# Minibinder design against a PIN domain-containing protein

An arginine on a loop stands out in this otherwise mostly helical site on a PIN domain-containing protein. The binder is an 88-residue helical miniprotein. All structures and effects described here come from computer prediction, and none has been measured.

Target sequence: MRTIFIDTWGWINLFNRQECHHQQVSQIYQDIRNTHGTIITTDYVLDEVYTLLFKRVPFETAQKALEAISEAIERGYVSVIWMTPERFEATQELRRKFHDKPNISFTDLSSMVVMRELGISEILTGDAHFTHVGMGFVLLP

Starting binder: MTREEIRLELLEFYAWSQVVGPNNEDLNEILDAMLDLVDEDEIDKDEVDKLLKALEEVEKERKEEGRDDDEDENFFVSVLRRVLEAMR

Folding the sequences together gives this model.
Amino acid sequence: MRTIFIDTWGWINLFNRQECHHQQVSQIYQDIRNTHGTIITTDYVLDEVYTLLFKRVPFETAQKALEAISEAIERGYVSVIWMTPERFEATQELRRKFHDKPNISFTDLSSMVVMRELGISEILTGDAHFTHVGMGFVLLP
Amino acid sequence: MTREEIRLELLEFYAWSQVVGPNNEDLNEILDAMLDLVDEDEIDKDEVDKLLKALEEVEKERKEEGRDDDEDENFFVSVLRRVLEAMR
């Protein structure tokens, strides 16, 4: 049974058929669903997704995308991990550890915390920062 | 329906198709083709008719294979048929 993390880039590439990696992202998502795997994301990631969608596409399109995510969560295809005070503090610790990498966003650091906590190595992202931190992460596609 | 209304409905449905919808390659190909058609200068009615026939073939295969009770596929087909008819 396969568990992967999906970050903001992964969600945008899944929703937007014009993205150059759309087909690869869509195929990976479908393969996980078809093999009854687990898809993990966070409330911080969804905050970014919602913000970007409403900025870039018509309101109704963005609203329907968010409703689709909500339905996928309800059906158990996607699990949302909520940031707790403990995870927030752990994220701040990673910020301090990687003080020399200011381009890694706080959201990305929070994703790394969740992935480490849950033992997830695979992430659907285009952000090479995940391979630069030496935590054993593997980028998909 | 206007061309812009059709495009928006298809884009709204596309999110559902990718995240929640059934993994049916034929239905996804028809949806992608519909989005391509609505973006052209003029909607090619012969291509719309071809897509309607393709959708009929998918329904026929689903029935022959005993998959015509899948609620998600039924919903997918119903949306595609309705929008294709509006594109005619």
């Amino acid at each position: 049974m396969r568990t992967i993390f999906i970050d903001t880039w992964g969600w945008i590439n899944l929703f937007n058929r014009q993205e150059c990696h759309h087909q690869q992202v869509s195929q990976i998502y479908q393969d996980i669903r078809n093999t009854h795997g687990t898809i993990i994301t966070t409330d911080y990631v969804l905050d970014e997704v919602y913000t970007l969608l409403f900025k870039r596409v018509p309101f109704e399109t963005a609203q329907k995308a968010l409703e689709a995510i909500s339905e996928a969560i309800e059906r158990g295809y996607v699990s949302v991990i909520w940031m707790t005070p403990e995870r927030f503090e752990a994220t701040q610790e990673l910020r301090r550890k990687f003080h020399d990498k200011p381009n890694i966003s706080f959201t990305d650091l929070s994703s790394m915390v969740v992935m480490r906590e849950l033992g997830i190595s695979e992430i659907l992202t285009g952000d090479a920062h995940f391979t630069h931190v030496g935590m054993g992460f593997v980028l998909l596609p | 329906m206007t061309r812009e209304e059709i495009r928006l409905e298809l884009l709204e449905f596309y999110a559902w198709s990718q995240v929640v919808g059934p993994n049916n390659e034929d239905l996804n190909e028809i949806l992608d083709a519909m989005l391509d058609l609505v973006d052209e200068d003029e909607i090619d009615k012969d291509e719309v008719d071809k897509l309607l026939k393709a959708l009929e073939e998918v329904e026929k295969e689903r029935k022959e294979e005993g998959r015509d009770d899948d609620e998600d596929e039924n919903f997918f087909v119903s949306v595609l048929r309705r929008v294709l008819e509006a594109m005619r």

That arginine, target R17, initially faces the binder's helix 2. Binder helix 1 lies across target L14, F15, A65 and A68, its end meets target R33, and helix 4 reaches target R75. Every change is made in the binder, and each variant is built on and compared with the best design so far.

## 1. G21I

Binder G21, in the loop after helix 1, hydrogen bonds through its backbone to target R33. With isoleucine here, predicted binding is much weaker. The binder can no longer be placed reliably on the target. The turn probably needs glycine's small size or unusual backbone freedom.

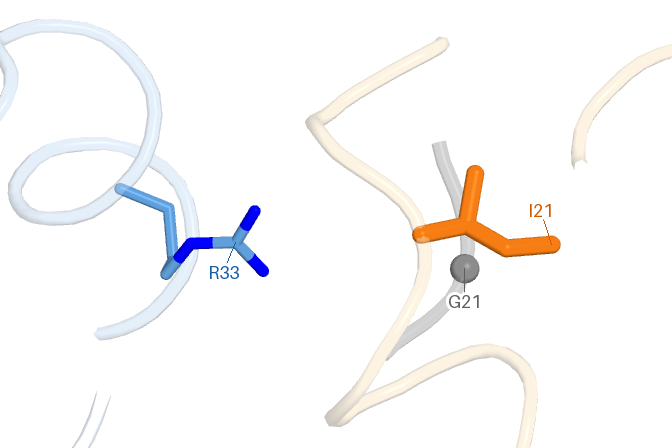
G21I beside target R33, with the old side chain in gray, the new one in orange and target residues in blue. Dashes in these pictures mark polar contacts in a single prediction; a bond that most other predictions lack is treated as absent in the text.

## 2. L8Q

Binder L8, in helix 1, rests against target P58. The glutamine variant outperforms the start in silico and becomes the best design so far. Q8 stays against P58 and adds a hydrogen bond to target T61, suggesting that this edge of the site suits a side chain with a polar tip.

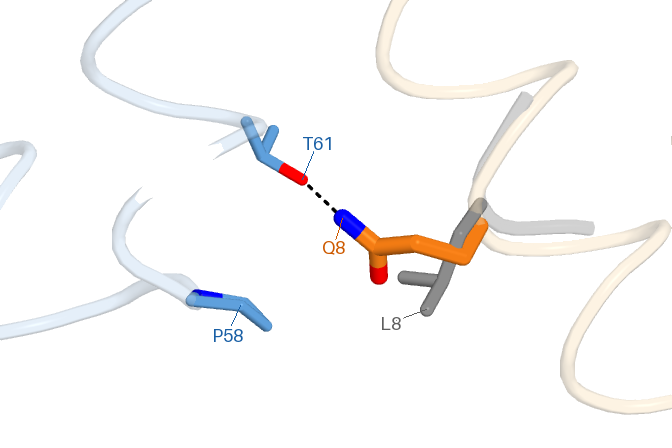
L8Q with target P58 and T61.

## 3. Y14R/L35K

Binder Y14, in helix 1, lies against target R17 and H22 and hydrogen bonds to the histidine, while L35, in helix 2, touches R17. The pair is predicted to weaken binding sharply and is dropped. The new arginine keeps only the H22 bond, and K35 brings positive charge next to R17. Both repulsion and the missing ring could contribute.

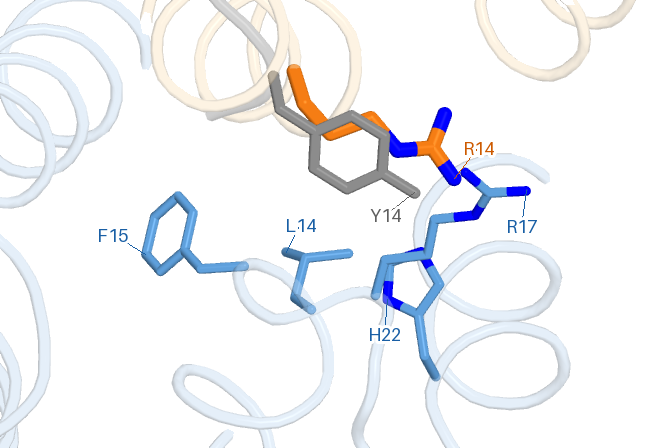
Y14R with target L14, F15, R17 and H22.

## 4. L11R/D32H

Binder L11, in helix 1, only grazes target T61, whereas D32, in helix 2, forms a salt bridge and a backbone hydrogen bond with target R17. Predicted binding is reduced, so neither change is kept. R11 finds no lasting partner and H32 hardly reaches R17. The lost charge pair is a plausible cause, though its effect is not isolated.

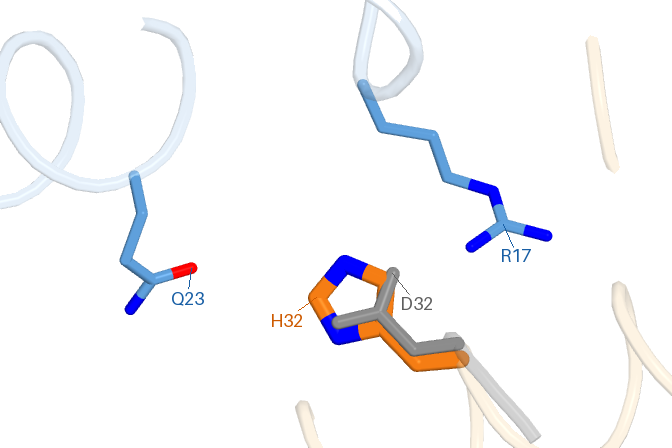
D32H with target R17 and Q23.

## 5. A15P/E61R

Binder A15, in helix 1, sits against target F15 and A65, and E61, in helix 3, has no consistent contact with the target. This variant is a better predicted binder, and both changes join L8Q in the best design so far. P15 adds contact with target K64, binder V19 now touches target Y29, and R61 stays out of the interface. Proline often disrupts helices, but its compact ring may fit this surface well. The gain cannot be assigned to either change alone.

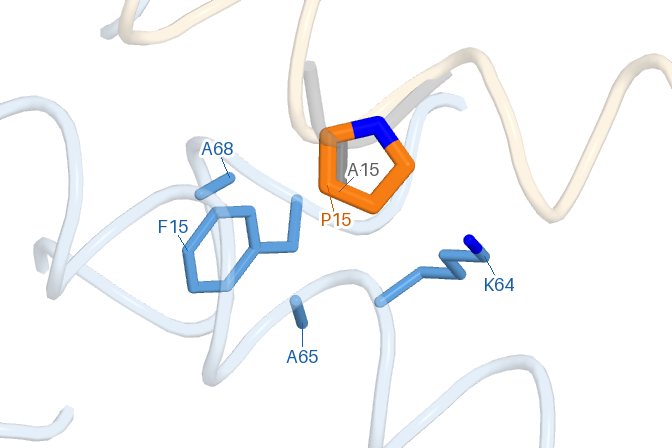
A15P with target F15, K64, A65 and A68.

## 6. D72E

Binder D72, in helix 4, forms a salt bridge with target R75. Lengthening it to glutamate weakens predicted binding, and aspartate stays. The bridge survives, so the contacts do not explain the loss.

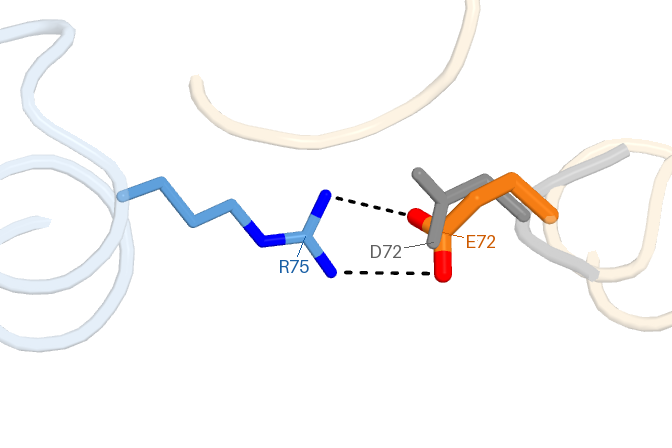
D72E with target R75.

## 7. Q18F

Binder Q18, in helix 1, lies against target L14 and H22, hydrogen bonding to target S26 by its side chain and to target Q30 by its backbone. The phenylalanine variant underperforms badly in silico and is set aside. F18 still touches L14 and H22, but the hydrogen bonds are gone. Nonpolar contact apparently cannot replace them.

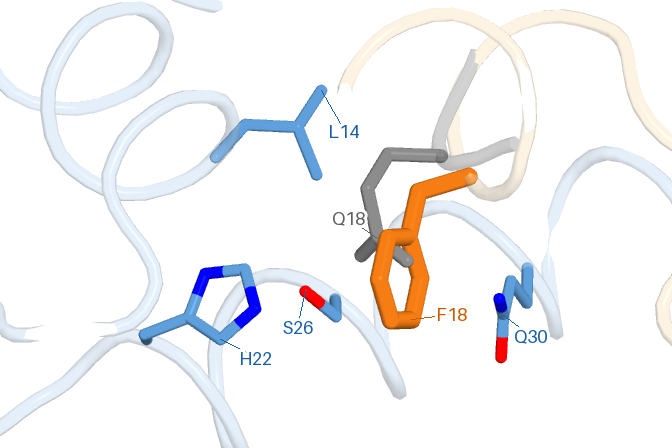
Q18F with target L14, H22, S26 and Q30.

## 8. D36N/D72S

Binder D36, in helix 2, forms a salt bridge with target R17, as D72 does with target R75. With both replaced, predicted binding is weaker, and the aspartates are retained. N36 and S72 hydrogen bond to the same arginines, but neutral partners probably hold them less well than charged ones.

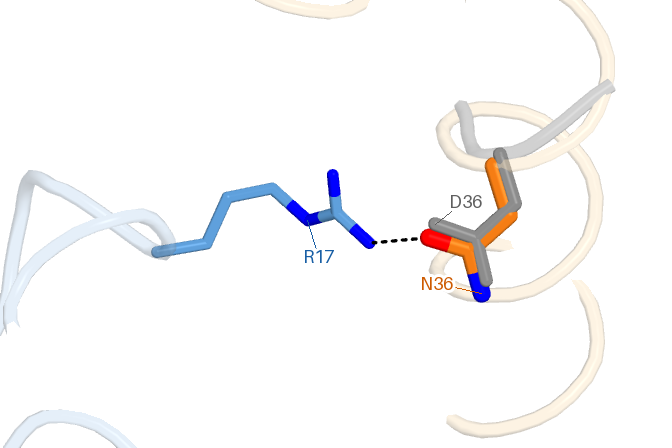
D36N with target R17.

## 9. V20E/D36N

Binder V20, at the end of helix 1, nestles among target A68, E71, A72 and R75 and bonds through its backbone to target R33. D36 pairs with target R17. The combination is a far poorer predicted binder and is discarded. No dependable bound arrangement emerges. D36N was part of a milder loss in variant 8, so suspicion falls on E20, which would put a negative charge against alanines and near E71.

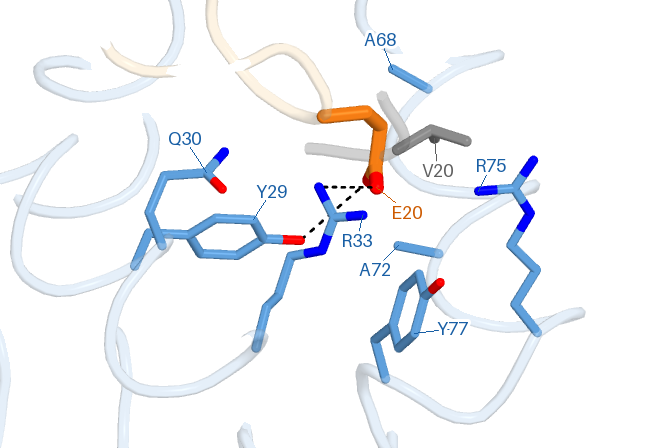
V20E with target Y29, Q30, R33, A68, A72, R75 and Y77.

## 10. D72S

This time binder D72, the salt bridge partner of target R75, changes alone. Serine is predicted to weaken binding and is not adopted. S72 makes only marginal contact with R75. Since glutamate also falls short, the position seems to favor both the charge and the length of aspartate.

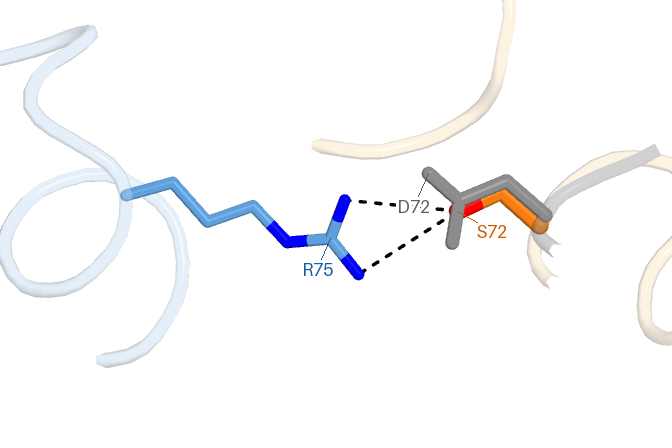
D72S with target R75.

## 11. P15V/Q18K

Binder P15 touches target F15, K64 and A65, and Q18 hydrogen bonds to target S26 and Q30. The variant underperforms in silico and goes no further. V15 loses K64, while K18 keeps the backbone bond to Q30 but loses S26. Either loss could matter, and the missing S26 bond is shared with Q18F.

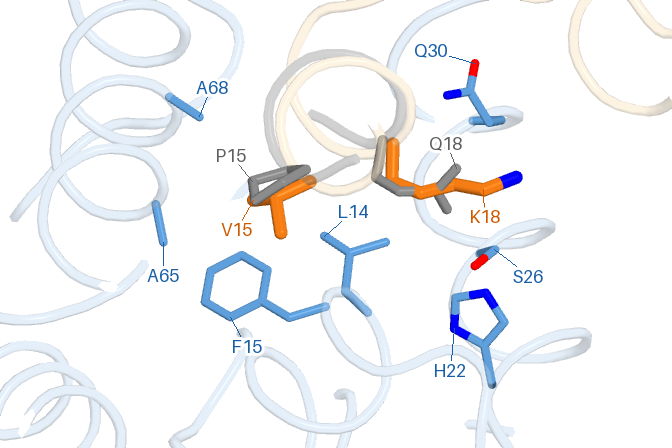
P15V/Q18K with target L14, F15, H22, S26, Q30, A65 and A68.

## 12. Y14L

In the best design so far, binder Y14 touches target F15, R17 and H22 and hydrogen bonds to H22. Leucine reduces predicted binding, so tyrosine remains. The leucine reaches only R17, and binder Q18 also loses touch with H22. A nonpolar side chain alone seems insufficient to span this patch.

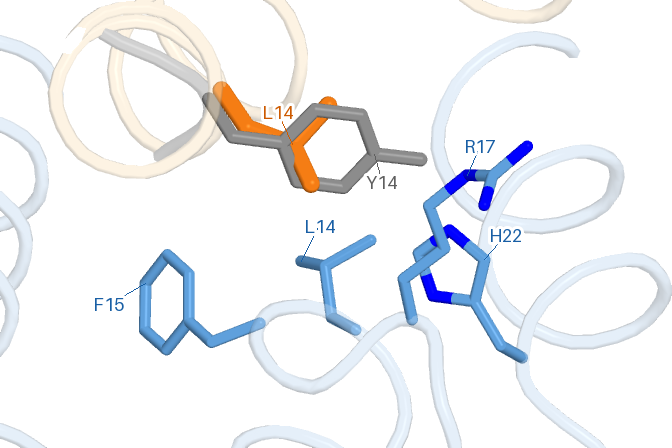
Y14L with target L14, F15, R17 and H22.

## 13. D36F

Binder D36 forms a salt bridge with target R17. The phenylalanine variant is a poorer predicted binder and is left behind. F36 just brushes the arginine, and binder D32 loses its own bonds to it. The aspartates may work together to hold R17 in position.

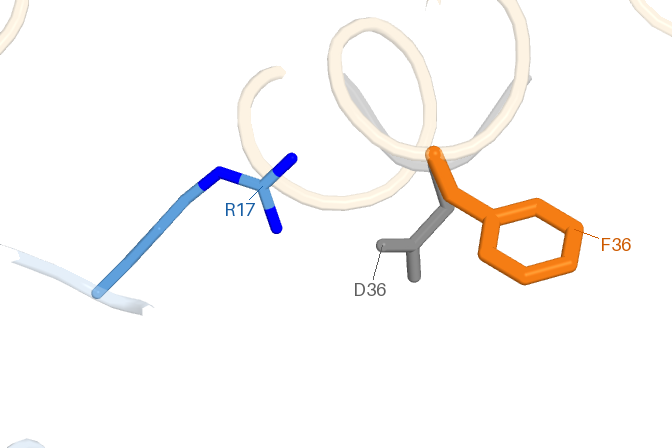
D36F with target R17.

## 14. V20Q

Binder V20 fills the space between target A68, E71, A72 and R75. Predicted binding is far weaker with glutamine, and valine is kept. Q20 retains the backbone bond to target R33 and gains a hydrogen bond to E71, but loses contact with both alanines. Together with V20E, this points to a need for a compact nonpolar side chain.

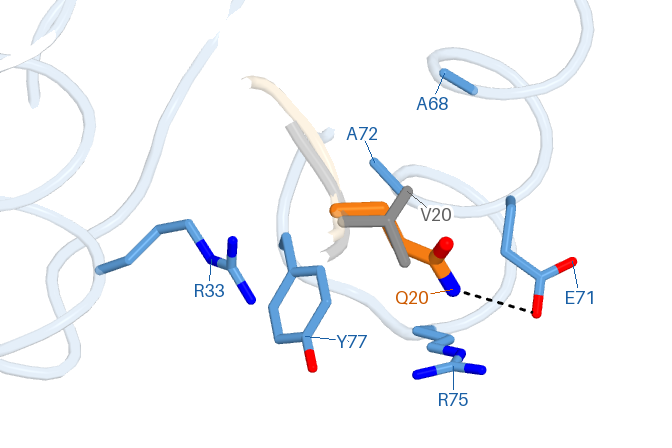
V20Q with target R33, A68, E71, A72, R75 and Y77.

## 15. P15I/L35Y

Binder P15 meets target F15, K64 and A65, while L35 leans on target R17. These larger side chains are predicted to weaken binding greatly, and neither is carried forward. I15 loses K64, as valine did, and Y35 still touches R17. Binder contacts with target Y29 and Q30 also disappear as others form, so added bulk at either position may shift helix 1.

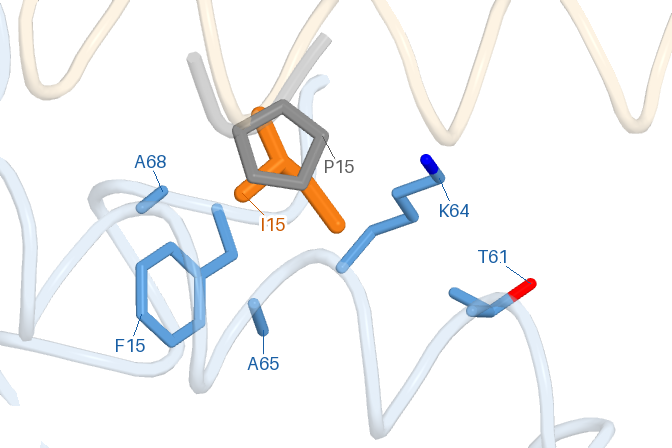
P15I with target F15, T61, K64, A65 and A68.

## 16. Y14K

The ring of binder Y14 lies against target F15, R17 and H22. The lysine variant underperforms by a wide margin in silico and is dropped. K14 preserves the H22 hydrogen bond but loses F15 and places positive charge near R17. Every replacement for this tyrosine lacks the F15 contact, and repulsion may explain why the positively charged ones fare worse than leucine.

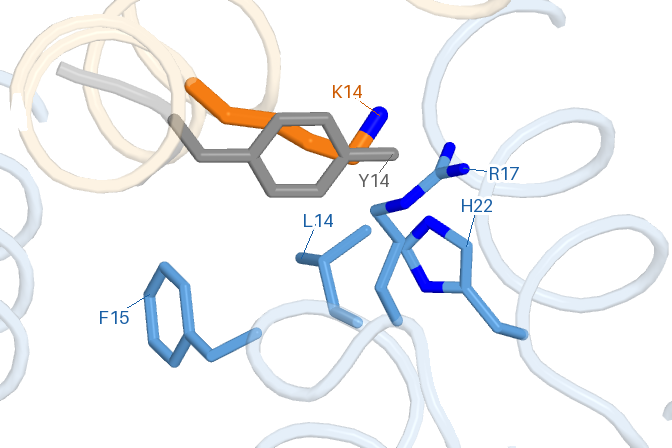
Y14K with target L14, F15, R17 and H22.

## 17. E12Y/S17N

In helix 1, binder E12 lies against target E60 and K64, and binder S17 skims target Q30. Predicted binding is reduced, and the best design so far stands. Y12 adds contact with target T61, while N17 remains peripheral. Elsewhere, binder Q18 loses target H22 and V20 loses target A68, but other contacts appear, leaving the cause unclear.

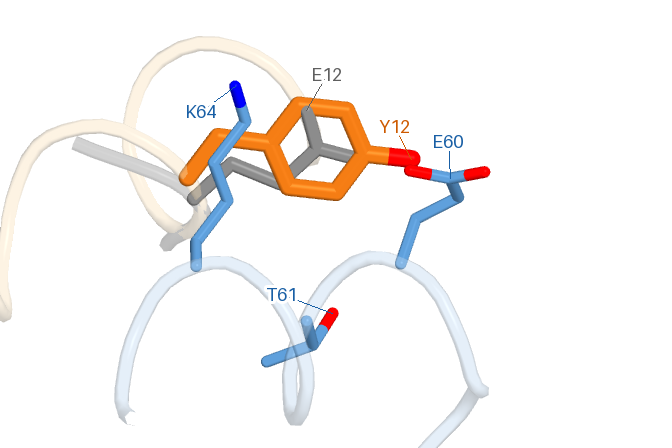
E12Y with target E60, T61 and K64.

## 18. N23G

Binder N23, in the loop after helix 1, touches target Q30 and N34 and hydrogen bonds to N34. Predicted binding is essentially unchanged, and glycine is not taken up. G23 bonds to Q30 through its backbone, while the bond between binder G21 and target R33 disappears. The asparagine side chain appears dispensable, perhaps because the loop can rearrange.

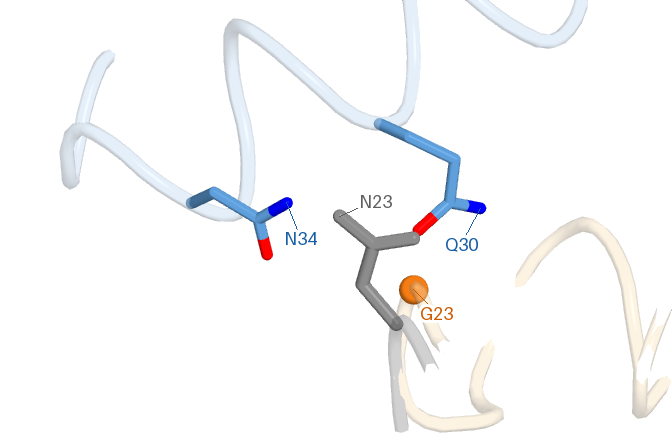
N23G with target Q30 and N34.

## 19. D32Y/D72E

Binder D32 and D72 form salt bridges with target R17 and R75, respectively. This variant is a much poorer predicted binder and is not kept. Y32 only grazes target R17 and S26, while E72 keeps its bridge but sits near the like charge of target E71. The loss exceeds that of D72E alone, suggesting an added cost from replacing D32.

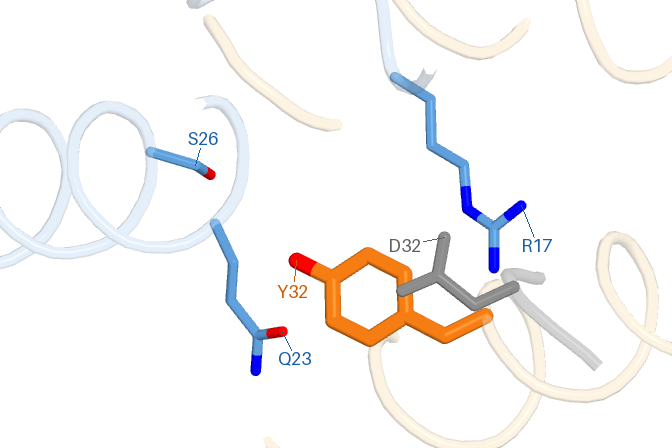
D32Y with target R17, Q23 and S26.

## The final design

The best design overall is variant 5, carrying L8Q/A15P/E61R. Its predicted binding is much stronger than that of the start, and its interface is modelled with confidence.

Final binder: MTREEIRQELLEFYPWSQVVGPNNEDLNEILDAMLDLVDEDEIDKDEVDKLLKALEEVEKRRKEEGRDDDEDENFFVSVLRRVLEAMR

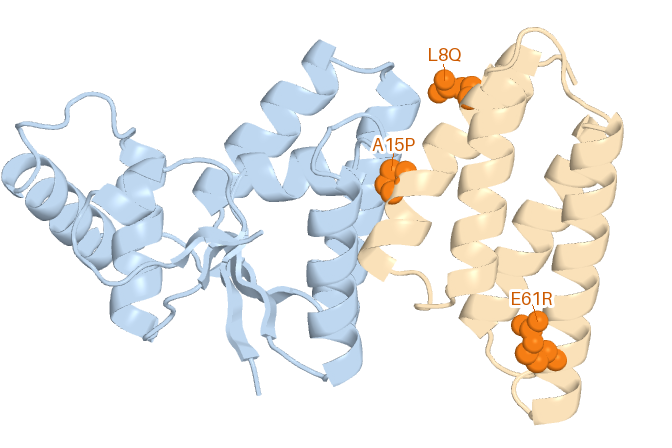
The final complex, with the target in pale blue, the binder in pale orange and side chains that differ from the start as orange spheres.

## What this target wants

The predictions favor a close fit along binder helix 1. Position 14 prefers tyrosine against target F15, R17 and H22, position 18 a glutamine that bonds to target S26, and position 20 a compact nonpolar side chain against target A68 and A72. V19, never varied, covers target L14 and F15, and glycine suits the turn at 21. Glutamine at 8 adds a bond to target T61. Proline is favored at 15, although it was only introduced alongside E61R.

Around this core, the predictions favor aspartates at binder positions 32 and 36 for target R17, and at 72 for target R75. They argue against removing those charges, placing positive charge near R17, putting long polar side chains at 20, or adding bulk at 21 and possibly 15.